# A minibinder against 3-demethylubiquinone-9 3-methyltransferase, mutation by mutation

Let us begin with a tryptophan. It lay on a strand of our target, 3-demethylubiquinone-9 3-methyltransferase, among hydrophobic neighbours, and each helix of a 66-residue, three-helix minibinder reached toward it. None of the binders here was ever made or assayed; their structures and outcomes alike were computed.

The target sequence: MTVIYPYLTFENAKEAMTYYEQDFGAQIIYHEALTKEQAESLGLPVDQLSQTTMRGEIMIAGQKIICADATMGNPQTSTLISILLDFEEEEDKARDLFNRLAKSENQRVTVPFGDWILNNVMGQVVDKYGITWLISANKQG

The starting binder: RPPSPETLRLIEEFIEKADRVAALALGEAEDDDPEVREYASYLRSPEDVANFRNFAAHVVWKALRQ

Here is the predicted structure of the unmutated complex.
Amino acid sequence: MTVIYPYLTFENAKEAMTYYEQDFGAQIIYHEALTKEQAESLGLPVDQLSQTTMRGEIMIAGQKIICADATMGNPQTSTLISILLDFEEEEDKARDLFNRLAKSENQRVTVPFGDWILNNVMGQVVDKYGITWLISANKQG
Amino acid sequence: RPPSPETLRLIEEFIEKADRVAALALGEAEDDDPEVREYASYLRSPEDVANFRNFAAHVVWKALRQ
């Protein structure tokens, strides 16, 4: 069965995974550093391999996201892609996550969490790395 | 199934207000509505306005699926 994962690239993905753990409540479920051979093949330093990330995996709201070090250029963001966390009927979970994110300066609120037309509750934040998150649910009575 | 006339009216009102928020945030218009000014105050750059327009499009999309 084909699946799709967000594949996020960072200057230091190990640091980014810690950020998502602390600020988003992410669960780190896998981390694989570059091997010496891989780093050499990519022309990268081999003196701190344990701080590199060939592949990282985190869970946010039960969804897997891939994290990796940028090896071929500087990561950049755009408004072309955002991540929608649709909590469906779990309004309280969406509100809890949004409120958690809004409490720190690591995230910037661009739309406060609130009621929209026809039983939609949503808010929007930009995270520390410039990724935009829409946090959405169906309003519970 | 198609949206009701009431839903379409709510969508049109939302779009009009969202356009006013974006215009105010970009400095392309003035607006005295307190709600418009509040939402515009969260938008500090053209990129923020682009993200807000994406958000507004999603609000409309969900409403059309009712």

That tryptophan was the target's Trp116. As we go, residues numbered up to 66 are the binder's, and all higher numbers are the target's. Each trial was built on and compared with the current lead, initially the starting binder.

## Trial 1: Gly for Leu10, Phe for Ala63, Tyr for Gln66

We start with glycine in place of Leu10, phenylalanine in place of Ala63 and tyrosine in place of Gln66. Leu10 had grazed the target's Ile117 and Leu118, Ala63 had rested on Ile117, and Gln66 on Leu118.

Computed binding went down, and the starting binder stayed. No reliable pose emerged, so there were no new contacts to explain the result.

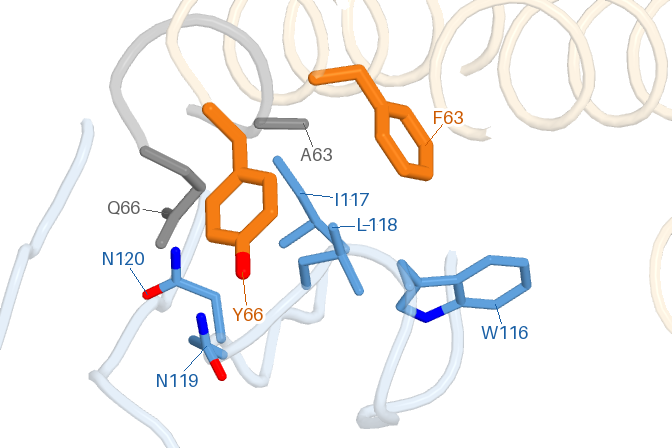
Phenylalanine in place of Ala63 and tyrosine in place of Gln66 near target Ile117 and Leu118, with old side chains gray, new ones orange and target residues blue. Here and below, any dashes link polar atoms that lie close in one sampled model; the discussion ignores those that don't recur across predictions.

## Trial 2: Val for Ile11, Leu for Asn51

Next came valine in place of Ile11 and leucine in place of Asn51. Ile11, on the first helix, had brushed Ile117. Asn51, on the third, had hydrogen-bonded to Thr132 and made a backbone hydrogen bond with Gln124.

The calculation favored the pair, and this became the current lead. Leu51 kept the backbone bond and lay against Thr79 and Thr132, while Val11 remained peripheral. Leucine may have suited the threonines' methyl groups, though neither mutation was tested alone.

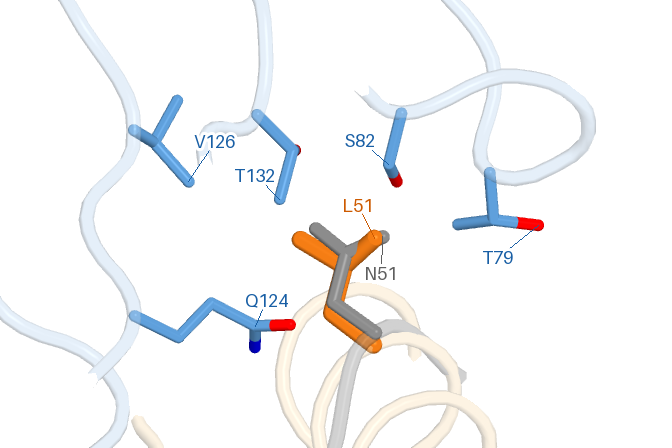
Leucine in place of Asn51, with target Thr79, Gln124 and Thr132.

## Trial 3: Arg for Tyr39

Now consider arginine in place of Tyr39, a second-helix residue that had covered Val111, Pro112 and Trp116.

This mutation was disfavored by the calculation and dropped. Of those partners, arginine retained only Trp116. A flexible, charged chain was probably a poor substitute for a ring on this nonpolar patch.

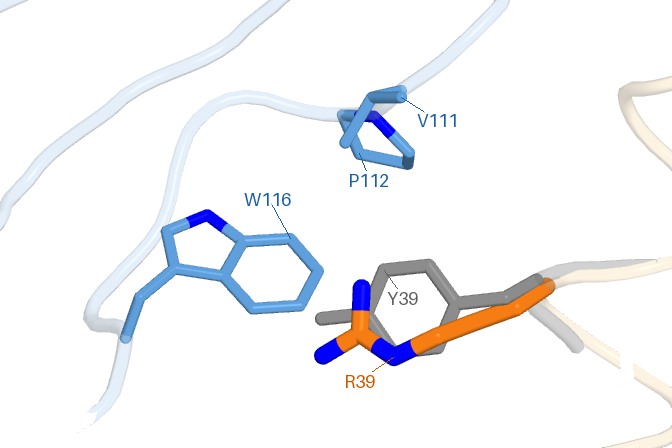
Arginine in place of Tyr39, with target Val111, Pro112 and Trp116.

## Trial 4: Trp for Tyr39, Val for Phe55 and Gln66

This trial put tryptophan in place of Tyr39, over that same patch, and valine in place of both Phe55 and Gln66. Phe55 had sat centrally among Val111, Trp116, Met122, Gly123, Gln124 and Leu134; Gln66 had touched Leu118.

Computed binding fell. Trp39 met only Trp116, Val55 no longer reached Gly123, and Val66 made no lasting contact. Each mutation gave something up, so the blame could not be assigned.

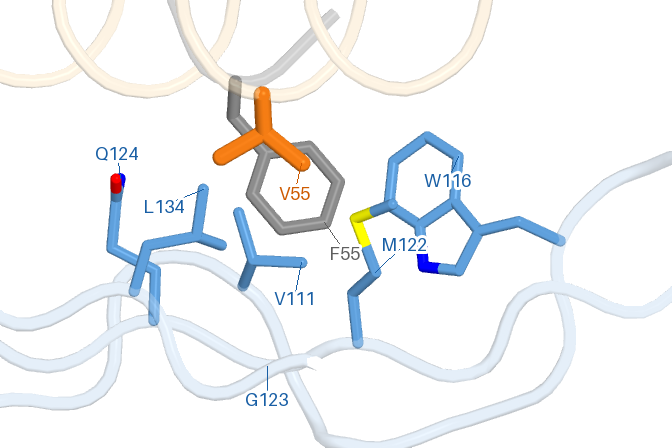
Valine in place of Phe55, with target Trp116, Met122, Gly123 and Leu134.

## Trial 5: Asp for Asn54 and Phe55

Here we had aspartate in place of both Asn54 and Phe55. Asn54 had hydrogen-bonded to the backbone of Thr79, while Phe55 had spanned the central strands.

Computed binding went down sharply. Asp54 lost the bond, and Asp55 reached only Met122 and Leu134. Putting charge on a hydrophobic surface was probably costly, and aspartate also lacked asparagine's hydrogen-bond donor.

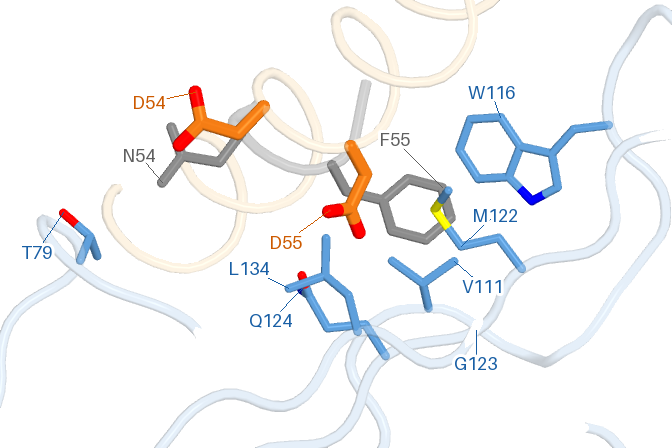
Aspartate in place of Asn54 and Phe55, with target Thr79, Trp116, Met122 and Leu134.

## Trial 6: Trp for Tyr42

What about tryptophan in place of Tyr42? From the second helix, the tyrosine had lain along Val109, Thr110 and Pro112.

The calculation disfavored it. Tryptophan touched the same residues, so the contacts did not explain the loss.

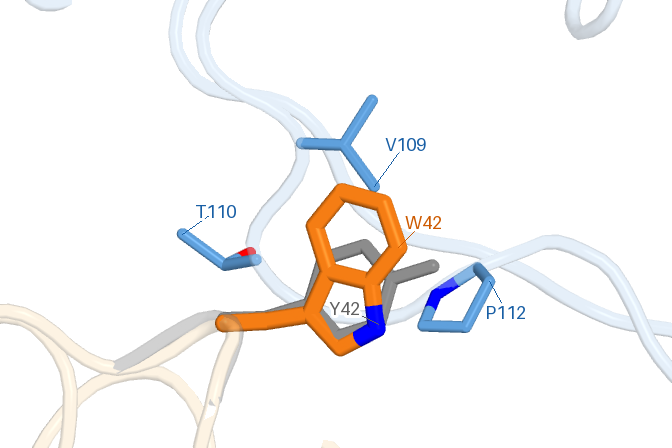
Tryptophan in place of Tyr42, with target Val109, Thr110 and Pro112.

## Trial 7: Arg for Phe14, Met for Gln66

Then came arginine in place of Phe14 and methionine in place of Gln66. Phe14 had leaned from the first helix onto Trp116 and Ile117, and Gln66 had met Leu118.

Computed binding declined. Arg14 kept both partners and even hydrogen-bonded to the backbone of Trp116, but Met66 and Thr7 let go of Leu118, and Leu10 of Ile117. The new bond may not have repaid the lost packing.

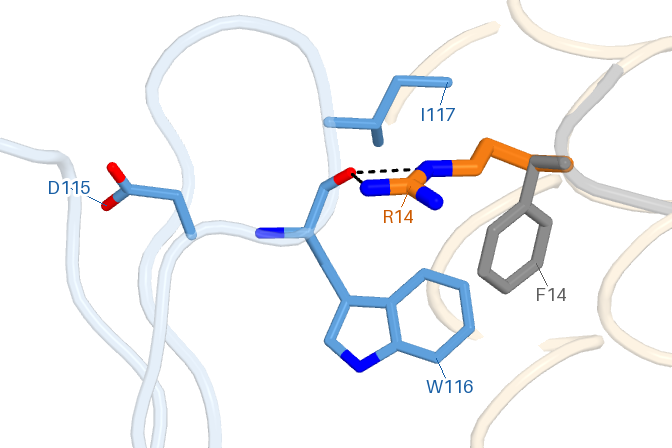
Arginine in place of Phe14, with target Asp115, Trp116 and Ile117.

## Trial 8: Gly for Leu10, Trp for Asp48, Gln for Val59

This variant carried glycine in place of Leu10, tryptophan in place of Asp48 and glutamine in place of Val59. Leu10 had touched Ile117, Asp48 had formed a salt bridge with Arg108, and Val59 had sat against Trp116 and Ile117.

The set was disfavored by the calculation, leaving the lead from trial 2 standing. Gly10 lost contact, Gln59 shifted to Met122, and Trp48 traded the bridge for Thr79, Thr110 and Val126. The binder's Arg44 also lay near the target's Arg108, so repulsion may have contributed.

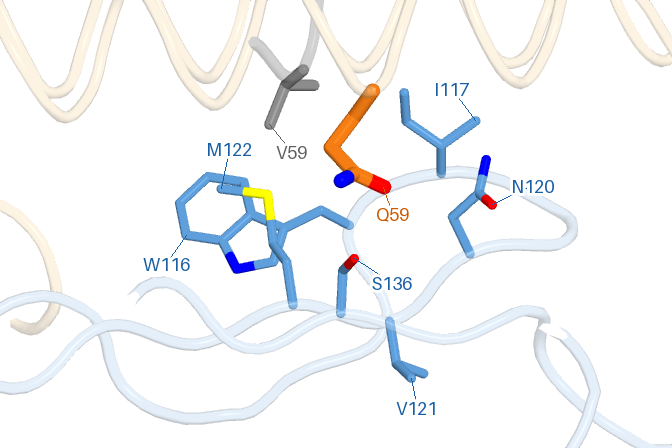
Glutamine in place of Val59, with target Trp116, Ile117 and Met122.

## Trial 9: Tyr for Glu38

Now take tyrosine in place of Glu38, a second-helix residue that had made no consistent contact with the target.

Computed binding went up, and the mutation joined the current lead. Tyr38 settled against Pro112. Aromatic rings often pair well with proline, and this one plausibly widened the interface.

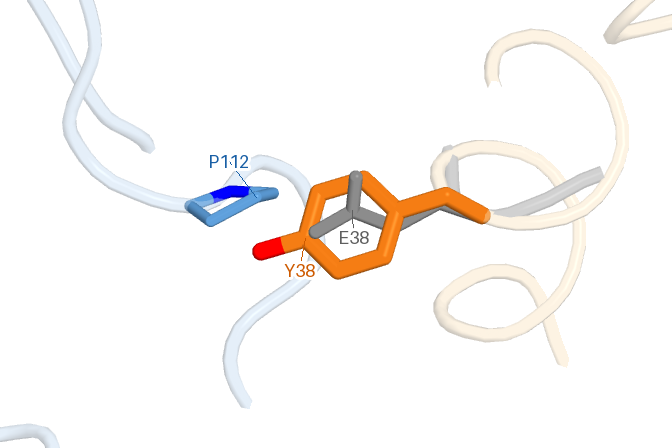
Tyrosine in place of Glu38, with target Pro112.

## Trial 10: Tyr for Phe14, Asn for Tyr42, Gln for Lys62

Next were tyrosine in place of Phe14, asparagine in place of Tyr42 and glutamine in place of Lys62. Phe14 had touched Trp116 and Ile117; Tyr42 had covered Val109, Thr110 and Pro112; Lys62 had hydrogen-bonded to Asn120 and Asn138.

The calculation disfavored the combination. Tyr14 kept its partners, but Asn42 lost Val109 and Gln62 lost Asn138. The shorter side chains may simply have lacked reach.

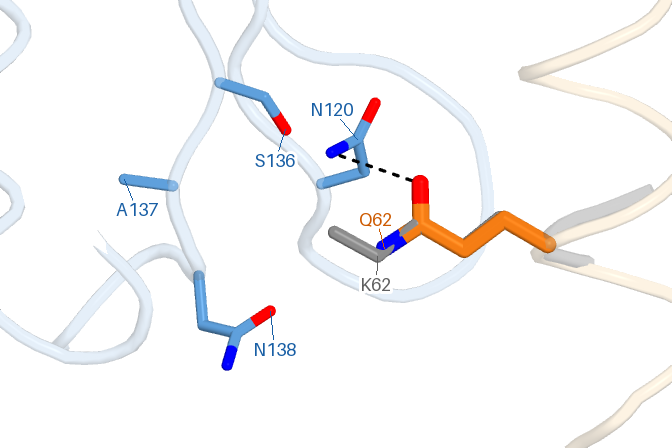
Glutamine in place of Lys62, with target Asn120 and Asn138.

## Trial 11: Gln for Asn54

This trial put glutamine in place of Asn54, whose amide had bonded to the backbone of Thr79.

Computed binding was essentially unchanged, and the current lead kept asparagine. Gln54 preserved the bond and added one to Ser82, while Ala50 slipped off Thr79. Gain and loss may have cancelled.

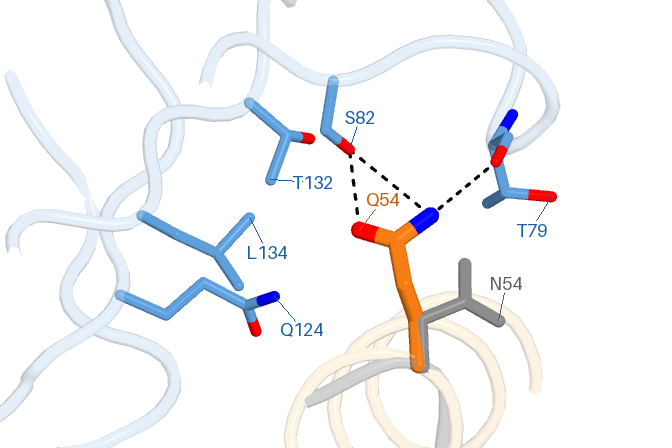
Glutamine in place of Asn54, with target Thr79 and Ser82.

## Trial 12: Glu for Asp48, Gln for Leu51, Met for Ala63

The third helix then received glutamate in place of Asp48, glutamine in place of Leu51 and methionine in place of Ala63. Asp48 had paired with Arg108, Leu51 had rested on Thr79 and Thr132, and Ala63 on Ile117.

The calculation strongly disfavored this variant. The salt bridge survived and Met63 still met Ile117, but Gln51 exchanged packing against Thr132 for a hydrogen bond. Elsewhere, Phe14 lost Ile117, His58 lost Met122 and Val59 lost Trp116, suggesting a broadly loosened hydrophobic fit.

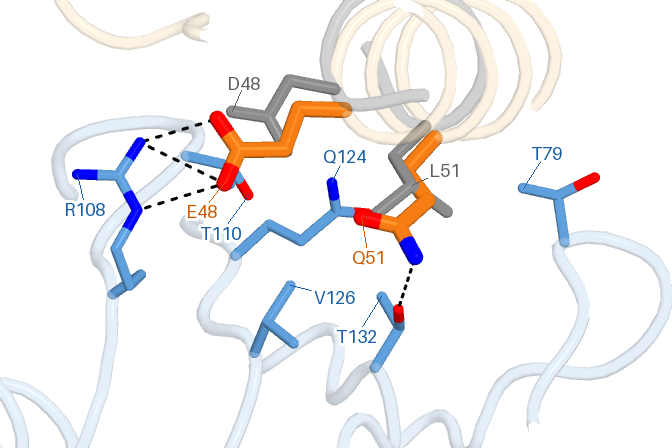
Glutamine in place of Leu51 and glutamate in place of Asp48, with target Thr79, Arg108 and Thr132.

## Trial 13: Glu for Tyr38, Asn for Leu51

Here two starting residues returned: glutamate in place of Tyr38 and asparagine in place of Leu51. The tyrosine had touched Pro112, and the leucine Thr79 and Thr132.

Computed binding dropped steeply. Glu38 left Pro112, and Asn51 regained its bond to Thr132 but lost Thr79. Val11 was still present, so it seemed unlikely to account for the earlier gains by itself.

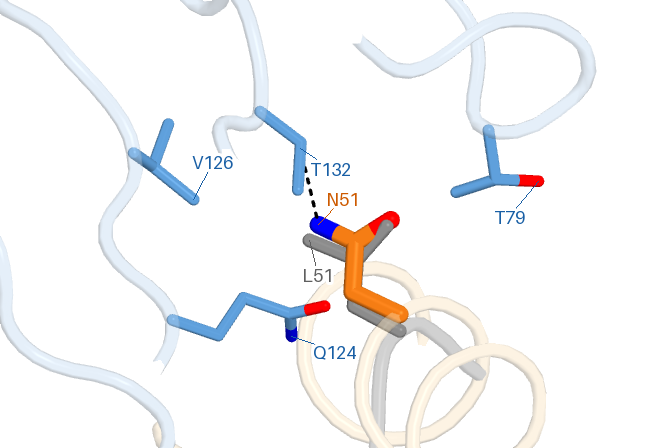
Asparagine in place of Leu51, with target Thr79, Gln124 and Thr132.

## Trial 14: Glu for Pro5, Arg for Tyr38, Leu for Tyr39

Consider glutamate in place of Pro5, arginine in place of Tyr38 and leucine in place of Tyr39. Pro5 had made no stable contact; both tyrosines had met Pro112, and Tyr39 also Trp116.

Computed binding went down. Glu5 stayed off the target and Leu39 kept both partners, while Arg38 only skimmed Pro112. Losing the ring at position 38 was a plausible cause, though not an isolated one.

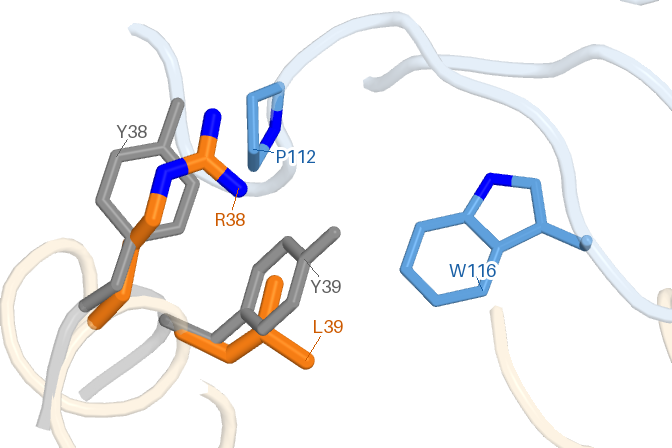
Leucine in place of Tyr39 and arginine in place of Tyr38, with target Pro112 and Trp116.

## Trial 15: Met for Tyr38, Asn for Glu47, Val for Ala63

This trial combined methionine in place of Tyr38, asparagine in place of Glu47 and valine in place of Ala63. Tyr38 had lain on Pro112, Glu47 had grazed Thr79, and Ala63 had touched Ile117.

It was heavily disfavored by the calculation. Asn47 settled on Thr79 and Val63 added Leu118, but Met38 hardly reached Pro112, Leu43 lost Thr110 and Gln66 lost Leu118. The missing ring may again have mattered, although the contacts did not clearly explain so large a fall.

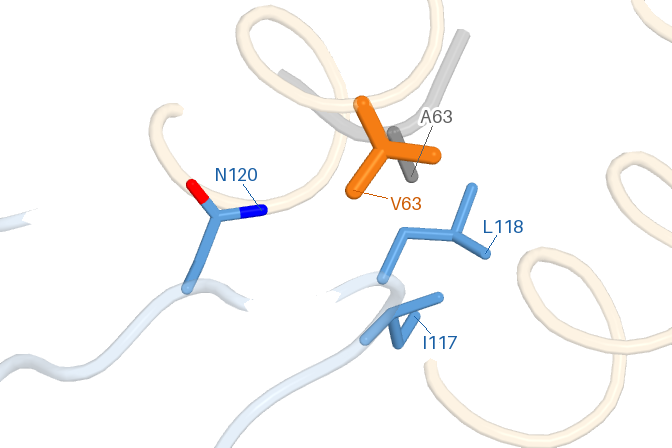
Valine in place of Ala63, with target Ile117 and Leu118.

## Trial 16: Phe for Lys17, Arg for Glu47, Val for His58

Then came phenylalanine in place of Lys17, arginine in place of Glu47 and valine in place of His58. Lys17 had lacked a regular partner, Glu47 had brushed Thr79, and His58 had rested on Met122.

Computed binding rose, and all three entered the current lead. Arg47 hydrogen-bonded to Thr77, Val58 met Met122 and Leu134, and Phe17 just grazed Trp116. Tyr39 and Phe52 gained Val111, and Phe55 gained Leu134, while Lys62 gave up contacts with Asn120 and Asn138. A snugger hydrophobic centre may have helped, but no single mutation could be credited.

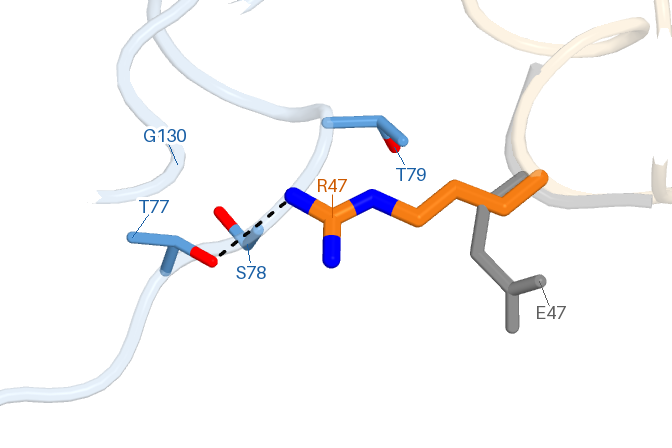
Arginine in place of Glu47, with target Thr77, Ser78 and Thr79.

## Trial 17: Gly for Tyr38, Met for Val58, Tyr for Lys62

Now take glycine in place of Tyr38, methionine in place of Val58 and tyrosine in place of Lys62. Tyr38 had covered Pro112, Val58 had touched Met122 and Leu134, and Lys62 had by now formed a salt bridge with Asp86.

Computed binding went far down, and the current lead stayed. Met58 added Leu84, and Tyr62 lay against Asn120 and Met122, but the bridge to Asp86 became a hydrogen bond and Gly38 lost Pro112. Those losses, and glycine's tendency to weaken helices, probably outweighed the additions.

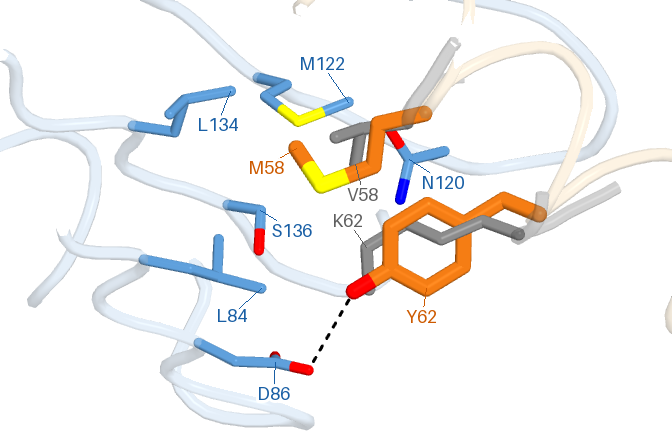
Tyrosine in place of Lys62 and methionine in place of Val58, with target Leu84, Asp86, Asn120 and Met122.

## What the predictions favored

The best design overall came from trial 16, with computed binding far above the start and a confidently predicted interface. It carried Val11, Phe17, Tyr38, Arg47, Leu51 and Val58.

Its sequence: RPPSPETLRLVEEFIEFADRVAALALGEAEDDDPEVRYYASYLRSPRDVALFRNFAAVVVWKALRQ

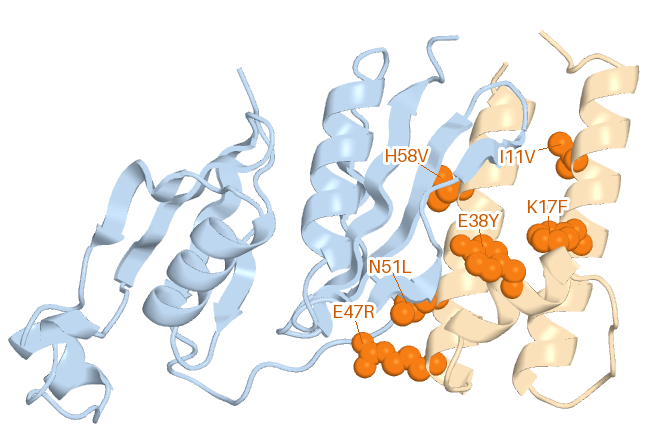
The whole final complex, with the target pale blue, the binder pale orange and side chains that differ from the start as orange spheres.

So what did this target want? The predictions favored a hydrophobic centre: Phe55 across the strands, Phe52 on Val111, Phe14 and Val59 against Trp116 and Ile117, Val58 on Met122 and Leu134, and leucine rather than an amide at position 51. That evidence came from combined mutations. Single mutations spoke more directly for tyrosines at positions 38, 39 and 42, around Pro112.

At the rim, the favored designs supplied polar partners: Asp48 for Arg108, Lys62 for Asp86, Arg47 for Thr77, and an amide at position 54, of either length, for the backbone of Thr79.

The predictions argued against charge at positions 14, 39 and 55, against enlarging Tyr42 to tryptophan, and against removing the ring at position 38. They also warned against giving up hydrophobic packing for an extra hydrogen bond.